Mutating a minibinder against a GNAT family acetyltransferase

The target was an acetyltransferase of the GNAT family from Methanomassiliicoccales, possibly a single domain of the full protein. Its site combined an exposed strand edge with a neighboring helical surface bearing aromatic and charged side chains.

Target sequence: MFGMCPGKKELLYRRMVLEDIDAVHGLVQRTISKSYKDVYSASALDFFRRYHDVGSITRNVNEGYCILAICDGVIAGVGELLGNKIRMVFVEPSLQGMGIGQGLMMRLQDQARDNGLVELVLDSSVVAVGFYQHLGYEVVEEASLELAGGGSLPYSIMRRRL

Starting binder, 83 residues: SEREEAVELALRILGLDNPDSDDPERRFGDPVPREVRVRDNGDGTVTVELRLTYKNGIKLTRRATVPPSENPDARKLLALYRR

Predicted starting complex, target first:
Amino acid sequence: MFGMCPGKKELLYRRMVLEDIDAVHGLVQRTISKSYKDVYSASALDFFRRYHDVGSITRNVNEGYCILAICDGVIAGVGELLGNKIRMVFVEPSLQGMGIGQGLMMRLQDQARDNGLVELVLDSSVVAVGFYQHLGYEVVEEASLELAGGGSLPYSIMRRRL
Amino acid sequence: SEREEAVELALRILGLDNPDSDDPERRFGDPVPREVRVRDNGDGTVTVELRLTYKNGIKLTRRATVPPSENPDARKLLALYRR
Repeated sequence: MFGMCPGKKELLYRRMVLEDIDAVHGLVQRTISKSYKDVYSASALDFFRRYHDVGSITRNVNEGYCILAICDGVIAGVGELLGNKIRMVFVEPSLQGMGIGQGLMMRLQDQARDNGLVELVLDSSVVAVGFYQHLGYEVVEEASLELAGGGSLPYSIMRRRL
Repeated sequence: SEREEAVELALRILGLDNPDSDDPERRFGDPVPREVRVRDNGDGTVTVELRLTYKNGIKLTRRATVPPSENPDARKLLALYRR
């Protein structure tokens, strides 16, 4: 079990359900707003916020293996596995640095192994590259979007063998 | 054509050749490849860059550095570029 809650409160992981969507959307939007703002342009932030709207999160829940980290009954993090791709990994900003993201990733990787996969890929924001590198992911491609209103959104494609 | 072949090789090198892929970029529709660039780095690797444009005006640049000794598509692409 990776990760811990403040005050030694219970940490658990469970599948996301449709009733969780609004809370997860709030968590994702807060994380983008707080963790990305000093690294990405305003247009890139708007792109990330629109990219992770309620409809997109609903599709993710319906399409993939989507899990939550729950700290004393409160959603602390989210992550998704779809095929061989890790997606939508976010941890509540006030709870970052406590191993919750690692716990989500270990569980997604265990599910990938159970599915018979030997490799995972992901698209990483520039903010998260170091986190994934610590977990054994390597950058295999560099990418950048040029947004319709101007501004750029650099990101990395990363890969790890299981 | 040589251009079409270069695009197909670049798409395979960059992992963009699966039309059923669930990549986030596919939400913007199918992109139009605009340019392939190849650079021989002189150290046994090449850098491949592919530029694409989506209908909504978003442009994507993808870049990877690969050794042609370990990548047949990169060997073929480099050969096309040297003609």

At the outset, the binder's third strand paired with the target's edge, with binder Lys59, Thr61 and Arg63 making backbone hydrogen bonds to target Glu146, Ser144 and Glu142. A largely charged binder loop, Asp22 to Phe28, lay across target Phe47, Tyr51 and their surroundings. Every structure and every effect on binding described here was computed, not measured.

The first step, D23F+R27F+T53Q+I58T, was computed to be favorable and became the running best. Binder Asp23 had formed a salt bridge with target Lys85, whereas Phe23 settled among target Phe47, Phe48, Tyr51, Leu145 and Tyr155. Binder Arg27 had made hydrogen bonds but sat near the like charge of target Arg59; Phe27 lay against target Phe47, Arg50 and Tyr51. Binder Thr58 traded the isoleucine's contacts with target Phe47 and Leu145 for Leu147 and a hydrogen bond to the Ala148 backbone, while position 53 stayed off the interface. Covering the aromatic patch probably helped, although no mutation was tested alone.

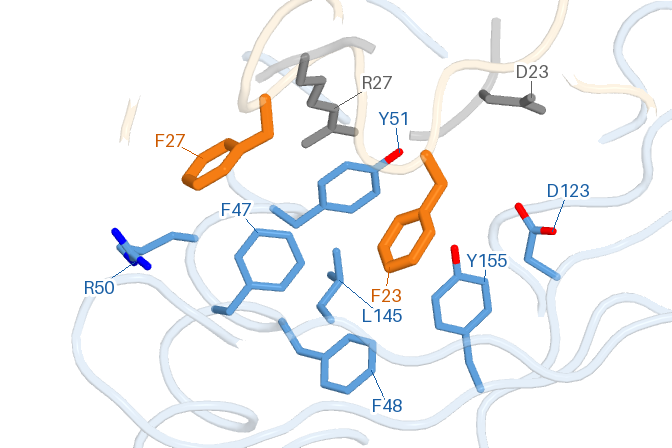
D23F and R27F, with the old binder laid onto the new pose, showing old side chains in gray, new ones in orange and target residues including Phe47, Tyr51 and Tyr155 in blue. Dashes in these pictures mark polar contacts in a single prediction; only those that persist from model to model count as bonds in the text.

The second step, S21Q+P24W+T58K+A64M, came out behind in the prediction. Binder Trp24 kept the proline's contacts with target Phe47 and Leu145 and added Tyr51 and Tyr155, but binder Phe23 lost target Phe47, and binder Asp22 lost its salt bridge to target Arg87. Binder Lys58 gave up the threonine's hold on target Leu147 and Ala148. The tryptophan may have competed with its neighbor for the same surface.

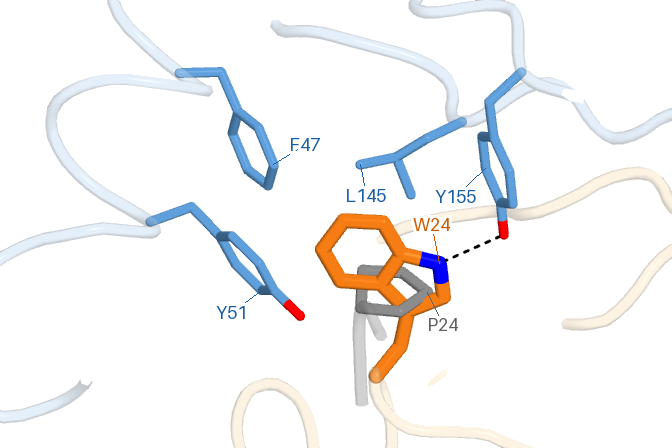
P24W with target Phe47, Tyr51, Leu145 and Tyr155.

F27R+F28P was predicted to be strongly deleterious. The restored binder Arg27 only grazed target Arg50 and Tyr51, and Pro28 did not replace the phenylalanine's packing against target Phe47. Binder Phe23 also came away from target Phe47 and Leu145, suggesting that the loop's rings supported one another, though proline could also have distorted the backbone.

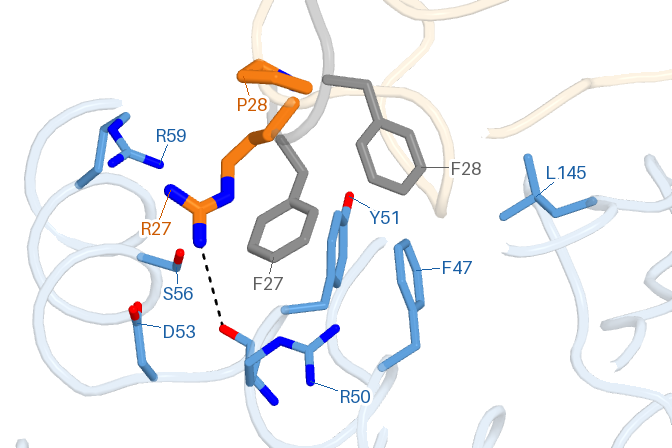
F27R and F28P with target residues including Phe47, Arg50, Tyr51 and Leu145.

In the fourth step, L14Y+D20F was computed to be unfavorable. Binder Tyr14 rested on target Glu141 much as the leucine had. Binder Asp20 had brushed target Lys85, but Phe20 found no stable partner, and the backbone of binder Asp22 lost its hydrogen bond to target Tyr51. The added rings thus brought no new packing partners.

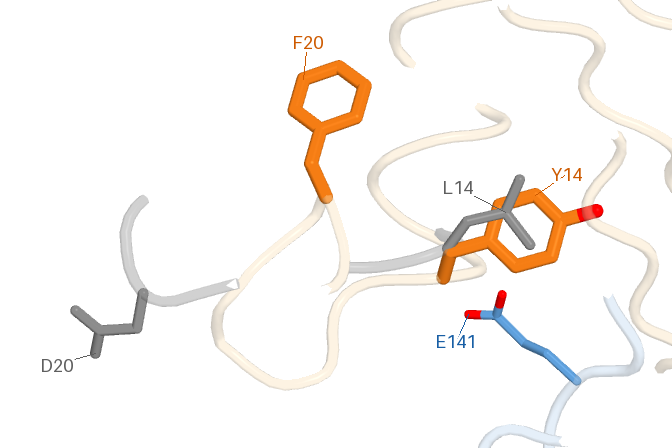
L14Y and D20F with target Glu141.

F27A+F28H+L60I+R63L was expected to reduce affinity sharply. Neither Ala27 nor His28 of the binder held on to the patch around target Phe47, and binder Phe23 lost target Leu145. The strand changed little: binder Ile60 still met target Leu145 and Tyr155, and binder Leu63 kept the backbone pairing with target Glu142. That made the missing phenylalanines the likelier cause.

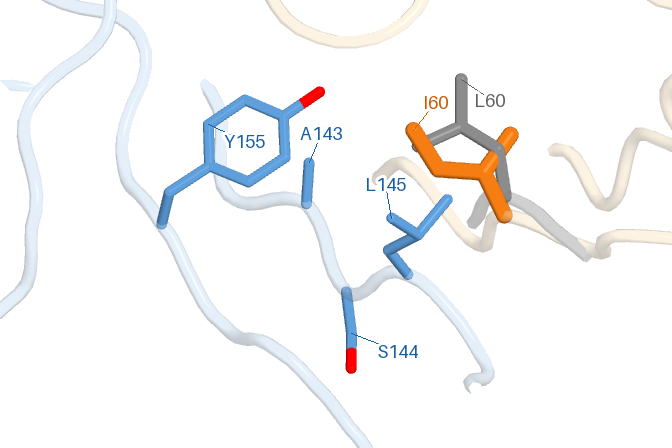
L60I with target Ala143, Ser144, Leu145 and Tyr155.

With R63Q+A64L, the sixth step came out behind in the prediction. Binder Gln63 preserved the backbone bond to target Glu142, and Leu64, despite its size, only skimmed target Val140. Farther off, binder Asp22 lost its bond to target Tyr51, and binder Arg26 stopped packing against target Arg59. Removing a positive charge beside an acidic stretch may have mattered, but the local contacts gave no clear explanation.

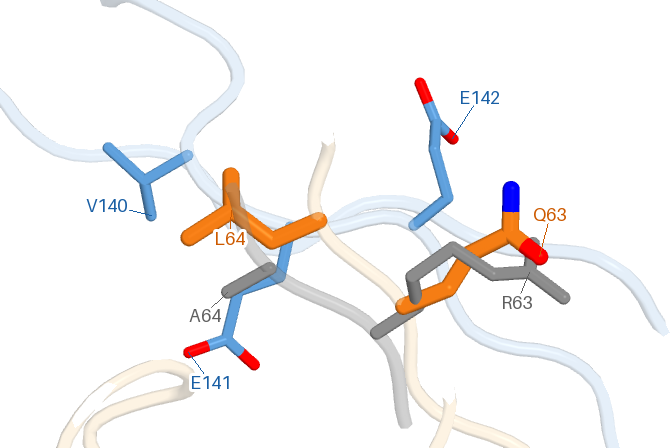
R63Q and A64L with target Val140, Glu141 and Glu142.

S21T+R26K+F27M+Y54K was computed to be highly unfavorable, and the binder could no longer be placed reliably. In the running best, binder Arg26 formed a salt bridge with target Glu63 and binder Phe27 covered target Phe47, Arg50 and Tyr51, while Ser21 and Tyr54 were peripheral. Lysine and methionine retained charge and hydrophobicity, respectively, but not the flat shapes they replaced. Without a dependable structure, the loss could not be assigned to any one mutation.

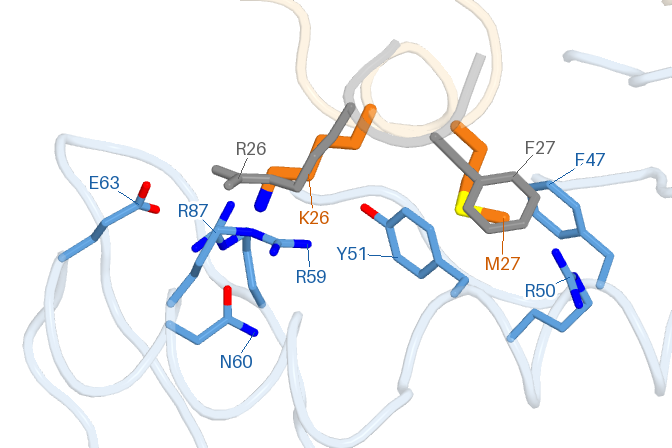
F27M and R26K with target residues including Phe47, Tyr51, Arg59 and Glu63.

The eighth step, N56D+R63K, was predicted to be beneficial, and both mutations were carried forward into the running best. Binder Asp56, like the asparagine, made only glancing contact with target Ala148, and binder Lys63 kept the backbone bond to target Glu142. Elsewhere, binder Phe28 gained target Leu145, while binder Asp22 lost its bond to target Tyr51, so that bond was apparently dispensable. The contacts at the mutated positions did not explain the gain.

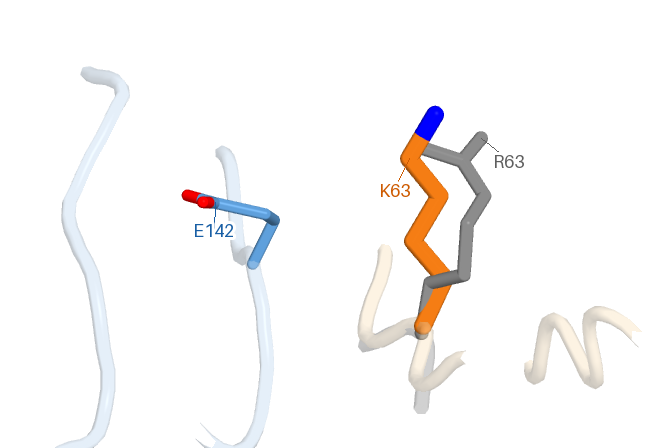
R63K with target Glu142.

D20R+R26M+T58S+A64S came out far behind the new running best in the prediction. Binder Arg26 had made a hydrogen bond to target Asn60 and a salt bridge to target Glu63; Met26 could make neither and leaned on target Tyr51 instead. Binder Ser58 kept the threonine's contacts, Arg20 remained marginal, and Ser64 gained a bond to the backbone of target Val140. Losing the polar contacts at position 26 was the most visible cost, though the other mutations may have added to it.

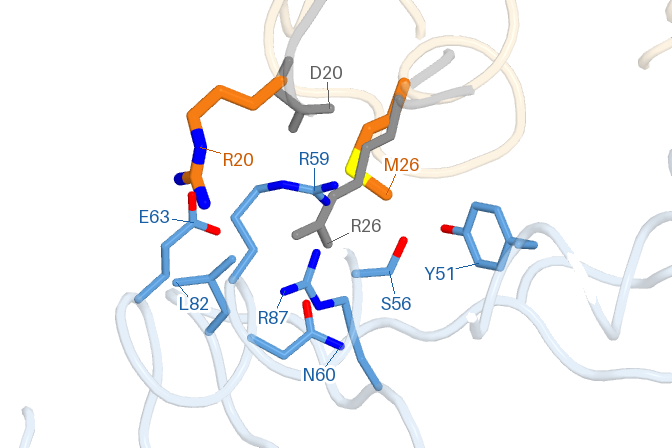
R26M and D20R with target residues including Tyr51, Asn60, Glu63 and Arg87.

For the tenth step, P24A+F28W+K59R+R62W, the prediction was strongly deleterious, with no trustworthy binding pose. Binder Pro24 and Phe28 had both touched target Leu145, and binder Arg62 had paired with target Glu141 while lying against Ile157. Tryptophan at 62 could not supply that salt bridge, and the larger rings may have been hard to accommodate, but neither idea could be checked structurally.

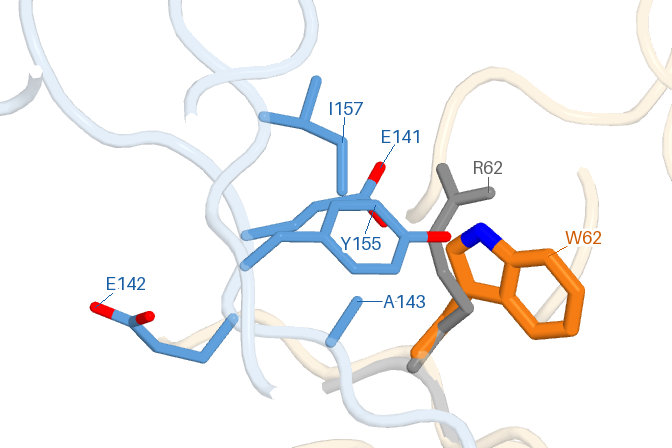
R62W, with the variant laid onto the earlier design's pose, beside target residues including Glu141, Tyr155 and Ile157.

R26A+K59R was expected to reduce affinity. The binder's new Arg59 maintained the backbone bond to target Glu146, whereas Ala26 lost all steady contact, including that with target Asn60 and Glu63. Binder Arg26 therefore seemed worth keeping, even though it sat near the positive charges of target Arg59 and Arg87.

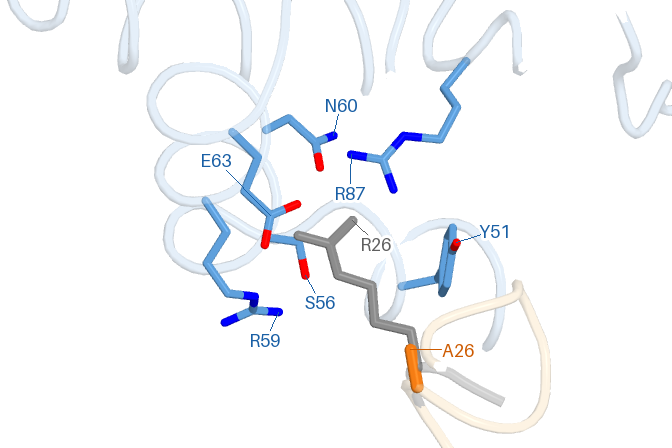
R26A with target residues including Arg59, Asn60, Glu63 and Arg87.

The twelfth step, F23Y+F27L+F28K+L60M, was computed to be very unfavorable. All three mutated loop residues disengaged from the surface around target Phe47 and Tyr51, and binder Arg26 lost target Asn60 and Glu63 as well. Binder Met60 retained target Leu145 but not Tyr155. The loop appeared to have let go as a unit, despite still offering a ring at 23 and a hydrophobic side chain at 27.

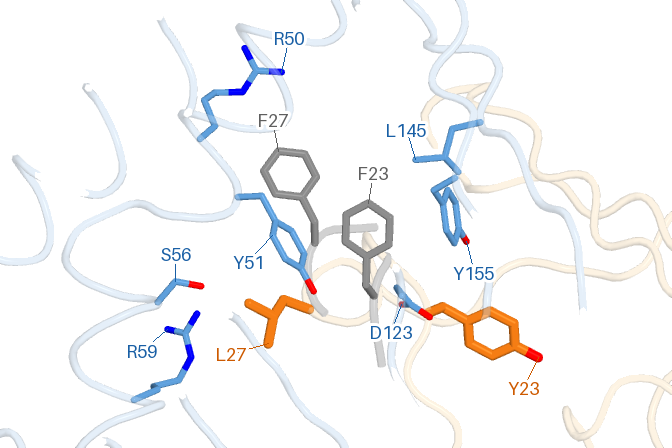
F23Y and F27L with target residues including Arg50, Tyr51, Asp123 and Tyr155.

F23Y+K59R+T61I+R62Y came out far behind in the prediction. Binder Phe23 had nestled against target Phe47, Tyr51, Asp123 and Tyr155, but Tyr23 again made no lasting contact, this time with the other loop phenylalanines present. Its hydroxyl may have been difficult to bury there. Binder Tyr62 packed against target Ala143 and Ile157 but forfeited the salt bridge to Glu141, another plausible cost. New contacts from binder Arg59 and Ile61 to target Glu146 did not compensate.

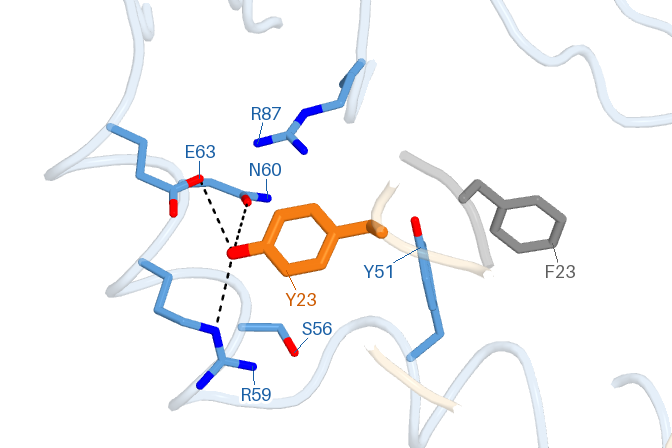
F23Y, with the old binder laid onto the new pose, beside target residues including Tyr51, Ser56 and Arg59.

In the fourteenth step, L14A+F28S+K59M+K63I was predicted to be severely deleterious. Binder Met59 and Ile63 preserved the strand pairing, but Ala14 largely withdrew from target Glu141, and Ser28 lost the ring's contacts with target Phe47 and Leu145. Binder Arg26 again parted from target Asn60 and Glu63, consistent with Phe28 helping to position the whole loop.

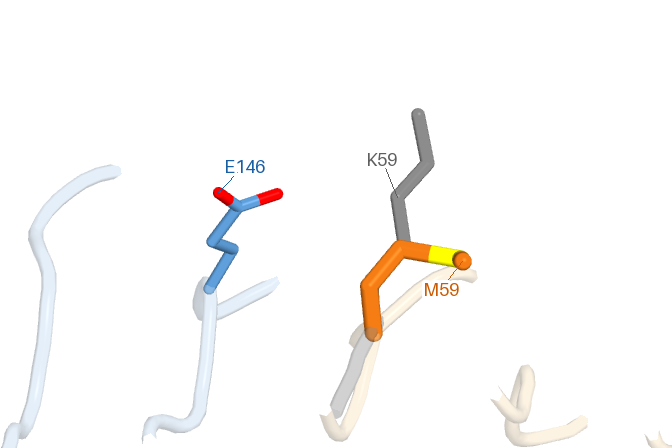
K59M with target Glu146.

K59R+R83Q was predicted to be neutral, leaving the running best unchanged. Binder Arg59 kept the backbone bond to target Glu146 and added some packing against it, while binder position 83 had no steady contact in either form. This suggested that K59R was harmless in itself, and that R26A accounted for the setback in the eleventh step.

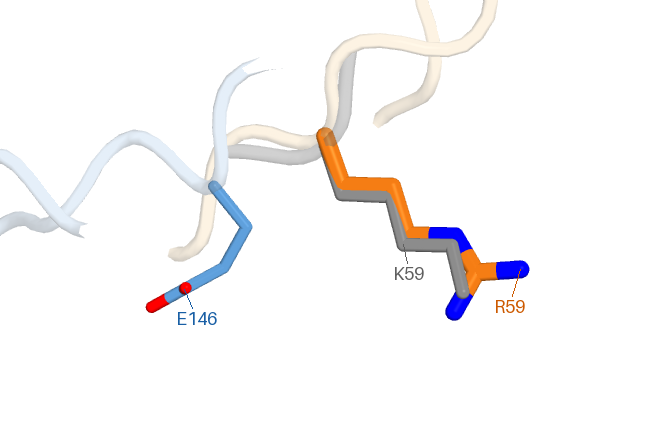
K59R with target Glu146.

D56I+K59N+R62Y+K63H was expected to reduce affinity greatly, and no reliable arrangement of the complex emerged. The mutations stripped the binder strand of its positive charges opposite target Glu141, Glu142 and Glu146, including the Arg62 salt bridge. Poorer charge complementarity was a reasonable guess. Every variant lacking binder Arg62 fared much worse, although each carried other mutations too.

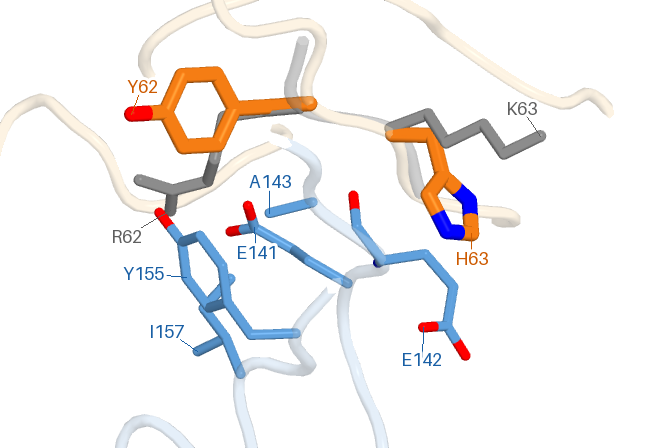
R62Y and K63H, with the variant laid onto the earlier design's pose, beside target residues including Glu141, Glu142 and Ile157.

The seventeenth step, L14S+G15S+F27E+K63N, was computed to be unfavorable. Binder Ser14 and Ser15 formed hydrogen bonds with target Glu141, where the leucine had simply packed, and binder Asn63 kept the strand pairing. Binder Glu27 still lay against target Phe47 and Tyr51 but lost Arg50, and binder Phe28 lost target Leu145. A carboxylate probably suited the aromatic surface less well than a ring, and the new hydrogen bonds did not rescue the combination.

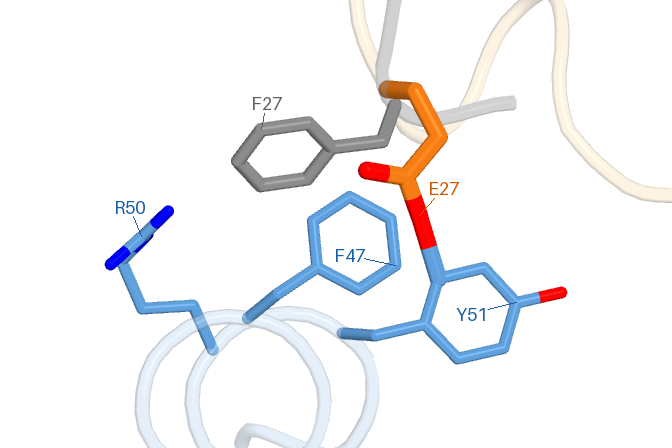
F27E with target Phe47, Arg50 and Tyr51.

The best design overall was the one from the eighth step, carrying D23F+R27F+T53Q+N56D+I58T+R63K. It came out far ahead of the starting binder in the prediction, with a confidently modelled interface.

Final sequence: SEREEAVELALRILGLDNPDSDFPERFFGDPVPREVRVRDNGDGTVTVELRLQYKDGTKLTRKATVPPSENPDARKLLALYRR

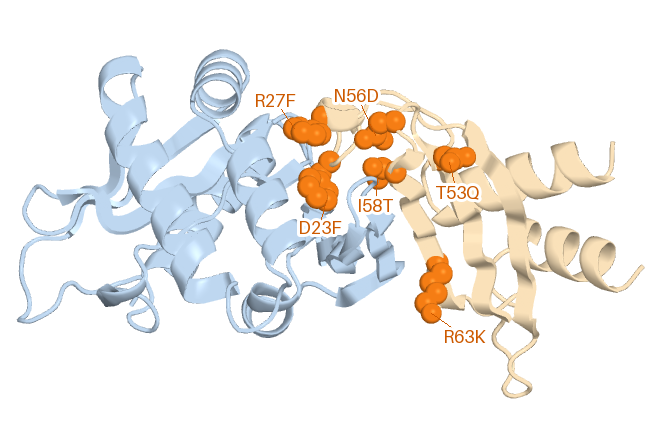
The whole final complex, with the target in pale blue, the binder in pale orange and the side chains that differ from the start as orange spheres.

Taken together, the predictions favored a binder that paired a strand with target Glu142 to Glu146 and covered target Phe47, Tyr51, Leu145 and Tyr155 with an aromatic loop. In that loop they favored phenylalanines at 23, 27 and 28, a compact Pro24, and Arg26 reaching target Asn60 and Glu63. Along the binder strand, the preferred arrangement had Thr58 bonded to the backbone of target Ala148, hydrophobic Leu60 against target Leu145 and Tyr155, and Arg62 paired with target Glu141. Binder positions 59, 61 and 63 worked mainly through their backbones, with either lysine or arginine acceptable at 59 and lysine at 63 in the best design. Bearing in mind that mutations were always tested in groups, the predictions argued against small or polar replacements for the loop phenylalanines, even tyrosine at 23, against extra bulk at 24, and against giving up the arginines at 26 and 62.